The binder covered a patch of NosL, from Sutterellaceae, where helices meet loops and the edge of a sheet, mixing oily side chains with charged ones. All structures and outcomes described here were predicted by a structural model, and none was verified by measurement.

Target sequence: MNSTGHYRRMLCAAGAAGLVLTLTGCSEKSEVPVKPVVLGAHDRCALCGMVITNYEGPKAELFLKGVAEPVKFCSGRDAFTFALQPENARRLTGFFVQSADTDPKAPVTAESFLDARKAFFVVGGRFEGVMGAEPAAFADKTAAEKFIQAWGGRIVRFEEVTLEAL

Starting binder: NFKIKKKKTKKDKIIQNFQILIFNFIMYIKFRKEYKKAKKKLNKHIQEGGEEDEEIEDQYFFAKSQYKTSLYKLKSSIRKFIKLVA

Modelled complex:
């Protein structure tokens, strides 16, 4: 169940005496769990405009407060660049990214995405996605450590991925 | 099972980064135009004394986000291209 996200809470209060009972109705806030969606054949990256499934590399989806549909990206790099803008960071409600060890020929389904906030990332190495250096995501630290042996870099957590690391 | 992109020559990197720069410029122009349109729509709604509208405000915020991010990407790709060809 989505919160209505009434940015006009003070206007709901200022919506006159007749709306006092509606404030009681507006007080019921619930967070609907967000989950990644299947990427369609015509879905385009929100930042580069490319048809996402035409290119190899990890894909990403973001959810923002007040935006019903996920924001879709051709790479984790683009998704982080978007999410790390101050305007978006405060409104981020979900961030999903494919692991770097995802079979590139497999369909991009909801199950192929990791919750980025729980993932391990390798940055600063030689791994590249469609838009350049890619923060390689992994479900567990052991996979990330093995990846470093081949590609270099260092392991960071979601909160440690910065625009400078990209 | 890693999806691994092969390493690129310097010439390949220059071409790739120039293409990225051009795409970022095009997207910056597009998102700047869409942001101005969304801002004008929001301002007109407010000026007409309309009730607050979550959809108009959310469209404005999203367009602003795309614009700001596209500007950052354009500046970053210009810097990277200059460094690469220097």
């Amino acid at each position: 169940m989505n919160s209505t996200g009434h940015y006009r809470r003070m206007l709901c209060a200022a919506g006159a005496a007749g709306l006092v009972l509606t404030l009681t109705g507006c007080s019921e806030k619930s967070e609907v769990p967000v989950k990644p969606v299947v990427l369609g054949a015509h879905d385009r990256c929100a930042l580069c405009g490319m048809v996402i499934t035409n290119y190899e590399g990890p894909k990403a989806e973001l959810f923002l407060k007040g935006v019903a549909e996920p924001v879709k990206f051709c790479s984790g790099r683009d998704a982080f660049t978007f999410a790390l803008q101050p305007e978006n960071a405060r409104r981020l409600t979900g961030f999903f990214v494919q692991s770097a060890d995802t079979d590139p020929k497999a369909p991009v389904t909801a199950e192929s995405f990791l919750d980025a906030r729980k993932a391990f990332f390798v940055v600063g190495g030689r791994f590249e996605g469609v838009m350049g250096a890619e923060p390689a995501a992994f479900a567990d630290k052991t996979a990330a450590e093995k990846f470093i042996q081949a590609w270099g870099g260092r392991i960071v957590r979601f909160e440690e991925v910065t625009l400078e690391a990209l | 099972n890693f999806k691994i992109k092969k390493k690129k020559t310097k010439k390949d990197k220059i071409i790739q980064n120039f293409q990225i720069l051009i795409f970022n410029f095009i997207m910056y122009i597009k998102f700047r135009k869409e942001y101005k349109k969304a801002k004008k729509k929001l301002n007109k709604h407010i000026q007409e004394g309309g009730e607050e509208d979550e959809e108009i405000e959310d469209q404005y915020f999203f367009a602003k986000s795309q614009y700001k991010t596209s500007l950052y990407k354009l500046k970053s790709s210009i810097r990277k291209f200059i460094k690469l060809v220097a």

The binder's second helix ran along target residues D78 to R91, its first helix met the loop around L47 and C48, and its N-terminal tail reached toward A100 and W151. Each variant was built from the incumbent, the best design so far, and compared with it.

With F2L, the binder was predicted to grip the target about as tightly as the starting design did. In the tail, phenylalanine had rested against target A100, and leucine reached F127 and W151 as well. The wider reach brought no advantage, so F2 stayed.

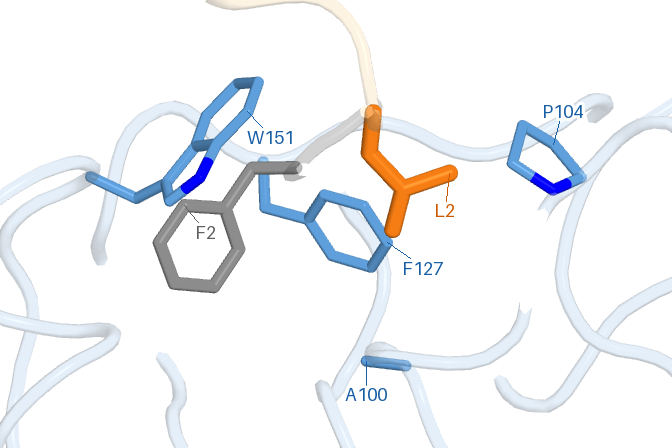
F2L near target A100, F127 and W151, with the old binder laid onto the new pose; in close-ups the old side chain is gray, the new one orange and the target's residues blue. Only one of the repeated predictions is pictured each time, with dashes for its possible hydrogen bonds; the description keeps to bonds found in a majority of the models.

F62M had a predicted consequence for complex formation: a gain. On the second helix, phenylalanine had sat among the target's nonpolar L64, V71 and F82. Methionine kept V71 and F82, while binder F23 newly met target M131. A flexible, still oily side chain may have let the binder settle better than a rigid ring did. This variant became the incumbent.

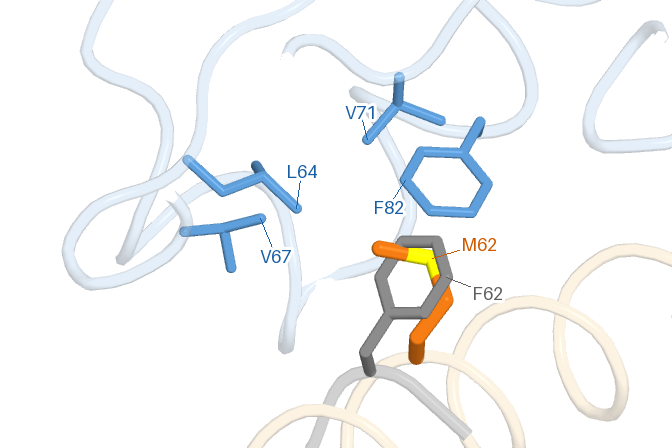
F62M among target L64, V67, V71 and F82.

According to the prediction, the K73L variant bound far worse than the incumbent. Lysine, also on the second helix, had formed a salt bridge with target D78 and leaned on T81. With leucine, the model could not place the binder reliably. Leucine cannot pair with a carboxylate, which suggested that the salt bridge was an anchor.

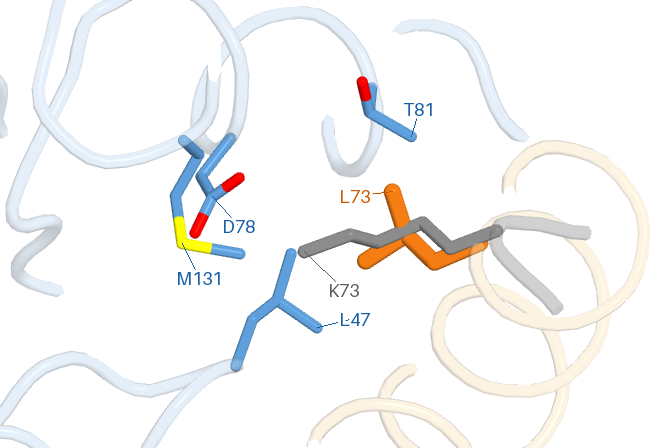
K73L with target L47, D78, T81 and M131.

In the computational screen, K68R was predicted to leave binding essentially unchanged. Lysine had only brushed target Q85 and E87, whereas arginine made a salt bridge with E87. An ion pair exposed to water often earns little, which may have been the case here. K68 stayed.

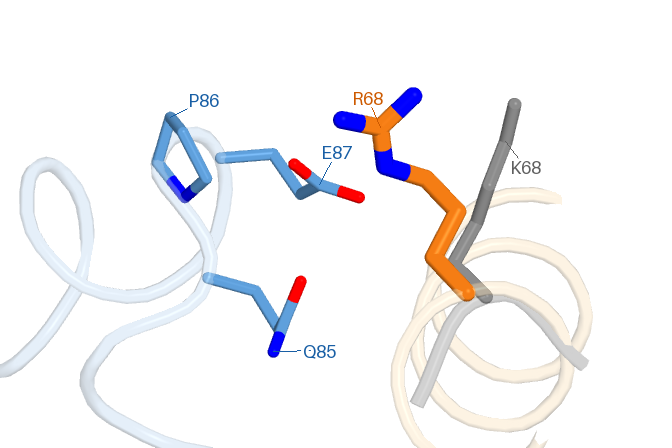
K68R beside target Q85, P86 and E87.

Once T69D was made, the binder was expected to hold the target far more loosely. Threonine had nestled among target L47, T81, F82 and Q85, and the variant had no dependable bound arrangement. Burying a charge in such largely nonpolar surroundings means stripping away its water, a likely source of the penalty.

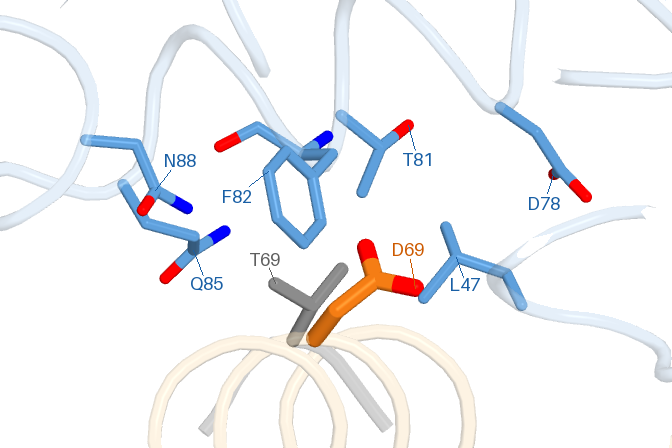
T69D laid onto the earlier design's pose, near target L47, T81, F82 and Q85.

For K5S, the computed effect on complex formation was negligible. This tail lysine had only grazed target W151, and serine had similarly faint contact with R126, E128 and W151. The mutation was not kept.

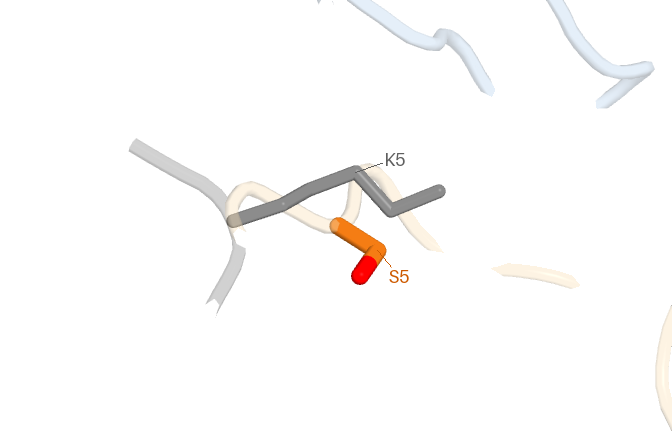
K5S, with the old binder laid onto the new pose and no target residue close enough to draw.

The N1Q+D58A variant was predicted to bind better than the incumbent, and replaced it. At the tip of the tail, asparagine had skimmed target P104, while glutamine lay against D101. On the second helix, alanine gave up the aspartate's salt bridge with target R91 and just brushed G66. Binder Q16 also gained a hydrogen bond to the target's V130 backbone. Neither mutation could be credited alone, but the R91 salt bridge was evidently dispensable.

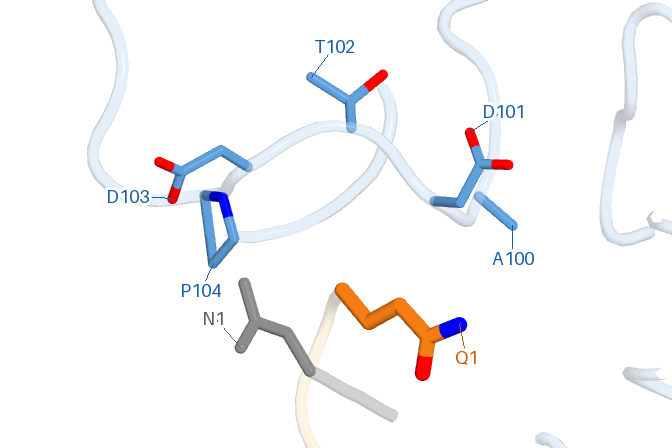
N1Q beside target residues A100 to P104.

Q16W+A86Q was predicted to leave binding much as it was. On the first helix, tryptophan traded the hydrogen bond to target V130 for nonpolar contact with the same residue. The binder's last residue stayed clear of the target in either form. Neither mutation was retained.

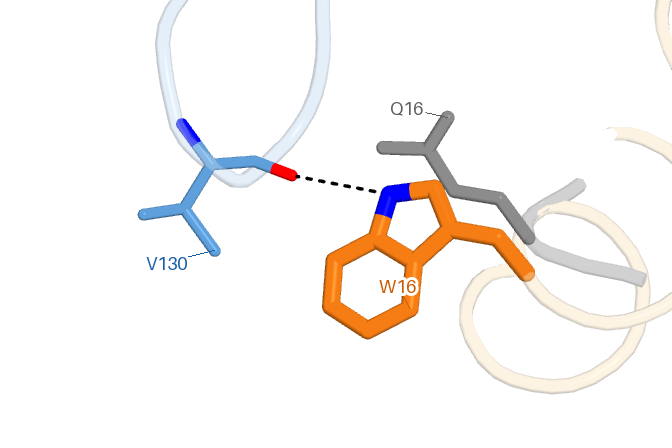
Q16W next to target V130.

With K68R, now on the newer incumbent, the modelled grip was about as tight as before. This time lysine held the salt bridge to target E87, and arginine merely grazed Q85 and E87. The bridge had come and gone without moving the outcome, so it appeared to matter little. Lysine remained.

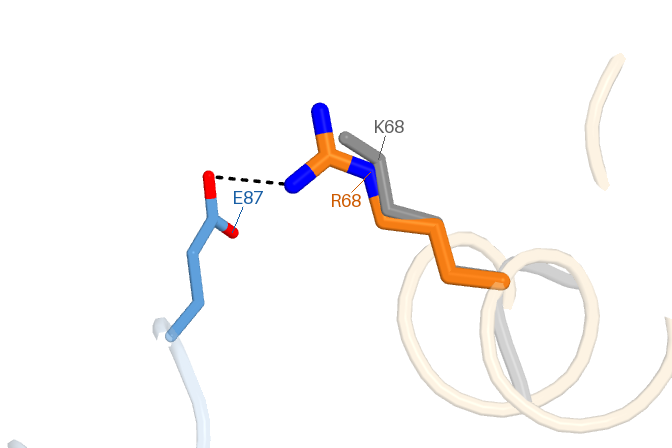
K68R near target E87.

Q16I+A58V made no appreciable difference to predicted complex formation. Isoleucine lost the hydrogen bond to target V130 and found no lasting partner, while valine reached target V67. Either both changes were minor or they offset each other, and the incumbent stood.

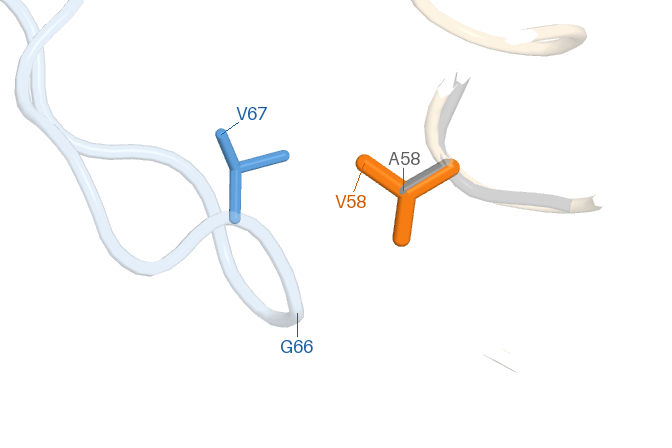
A58V near target G66 and V67, with the old binder laid onto the new pose.

By the model's account, the Q1R+Y72M variant bound far worse. Arginine lost the tail's contact with target D101. On the second helix, tyrosine had spanned target T81 and L163, but methionine kept only L163, and the hydrogen bond from binder Q16 also vanished. Losing the broad aromatic ring was a plausible cause, though the mutations were not tested separately.

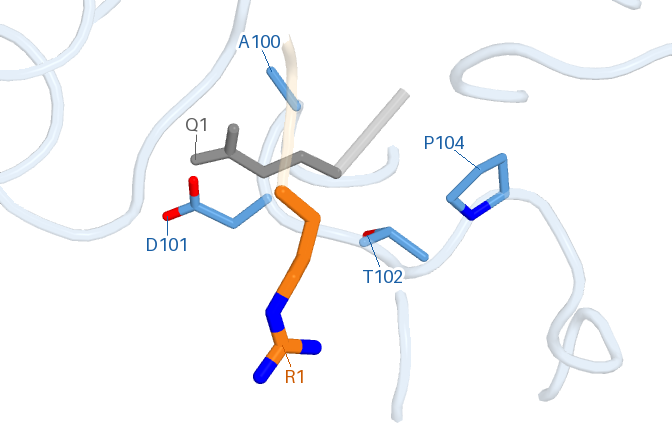
Q1R near target A100, D101, T102 and P104.

The screen predicted that E51L+F61L would weaken binding. Binder position 51, in a loop, made no lasting target contact with either side chain. F61 had spread across target L64, V67, E87, N88 and R91, whereas leucine reached only R91. That shrunken footprint was the likelier explanation, although an effect of E51L on the binder's own fold could not be excluded.

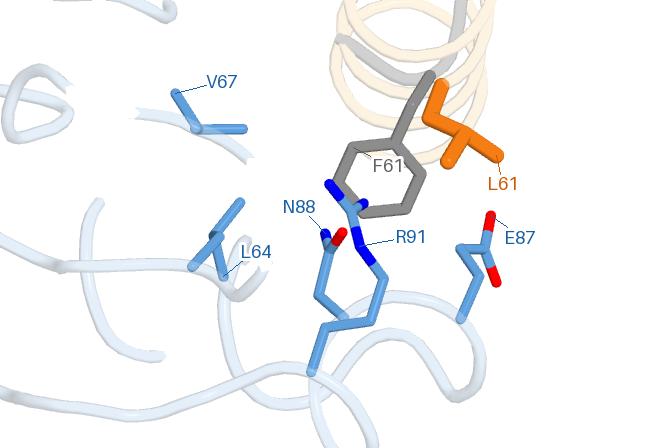
F61L with target L64, V67, E87, N88 and R91.

After M62Q, the binder was expected to grip far more loosely than the incumbent. Methionine had fitted against target V67, V71 and F82; glutamine only skimmed V67, and more distant contacts, including binder F23 with target M131, disappeared. The two side chains are similar in length and flexibility, so the polar amide was probably what this oily pocket rejected.

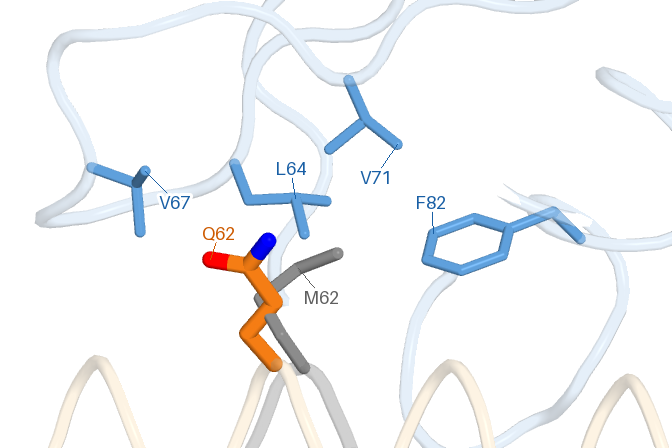
M62Q among target L64, V67, V71 and F82.

F2L+F31L had little computed consequence for complex formation. F2 had by then been lying against target E56 to P58, A100, T102 and P104, and leucine kept none of these steadily. On the first helix, L31 only brushed target A46 and L47, where phenylalanine had pressed on L47. The lost contacts did not explain so neutral a result, unless they had been worth little. Both phenylalanines stayed.

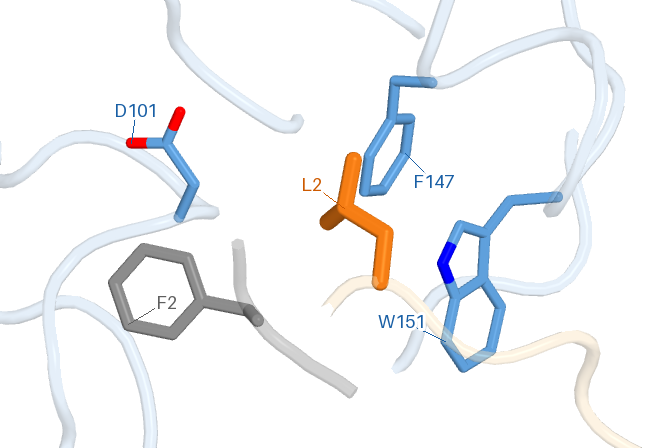
F2L near target D101, F147 and W151, with the old binder laid onto the new pose.

According to the prediction, F23H+Y60H bound better, and it became the incumbent. On the first helix, phenylalanine had touched target C48 and M131. Histidine let go of M131 but stayed against C48 and hydrogen-bonded to its backbone, while binder I4 gained contact with target A150. Position 60 stayed off the target throughout. A ring able to satisfy a loop's polar backbone offered a reasonable explanation, but no variant isolated it from Y60H.

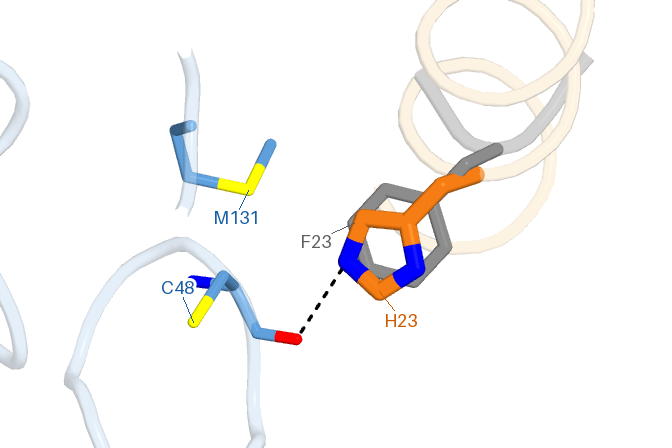
F23H beside target C48 and M131.

V85T was predicted to leave binding about the same. Near the end of the second helix, neither valine nor threonine engaged the target, and valine was kept.

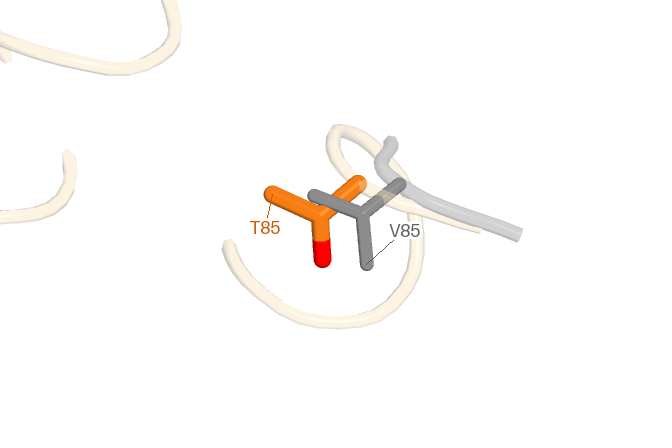
V85T, with no target residue close enough to draw.

Once N24I+S65H was made, the expected grip was far looser. Binder N24, on the first helix, had only grazed target M131, while S65 had tucked against F82 and hydrogen-bonded to N88. The model found no trustworthy placement for the variant. Histidine may have been too bulky for the serine's niche, though N24I could also have contributed.

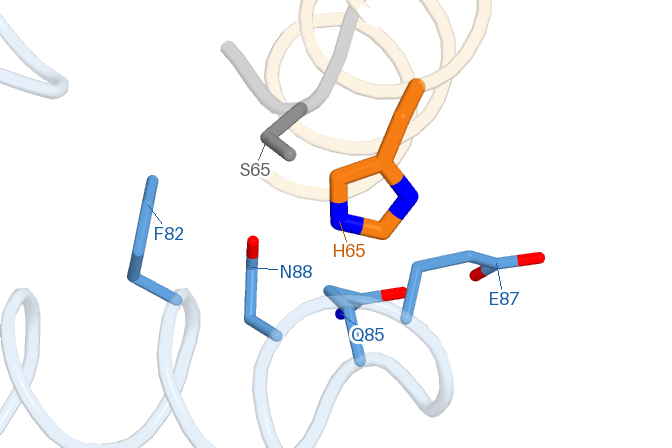
S65H with target F82, Q85, E87 and N88.

The best design overall carried N1Q+F23H+D58A+Y60H+F62M. It was predicted to bind far better than the starting design, with a confidently modelled interface.

Final binder: QFKIKKKKTKKDKIIQNFQILIHNFIMYIKFRKEYKKAKKKLNKHIQEGGEEDEEIEAQHFMAKSQYKTSLYKLKSSIRKFIKLVA

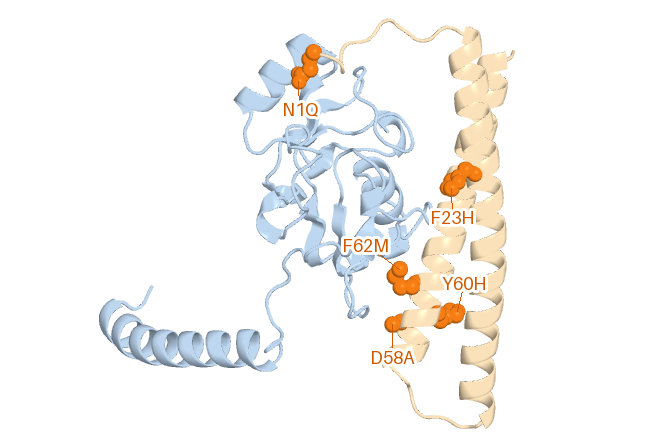
The whole final complex, with the target pale blue, the binder pale orange and side chains that differ from the start as orange spheres.

Taken together, the predictions favored an interface carried by the binder's second helix. The clearest preferences were flexible, nonpolar methionine at 62 against target V67, V71 and F82; small, uncharged threonine at 69 beside L47 and F82; and positively charged lysine at 73 opposite D78. Less certainly, because the evidence came from paired mutations, they favored aromatic rings at 61 and 72, a small hydrogen-bonding residue at 65 facing target N88, and histidine at 23 against the C48 backbone. Binder positions 2, 5, 16, 31, 68 and 85 tolerated the changes tried, and salt bridges to target E87 and R91 looked optional. The changes to avoid were a polar amide at 62, a negative charge at 69, loss of the charge at 73 and, probably, extra bulk at 65 or loss of the rings at 61 and 72.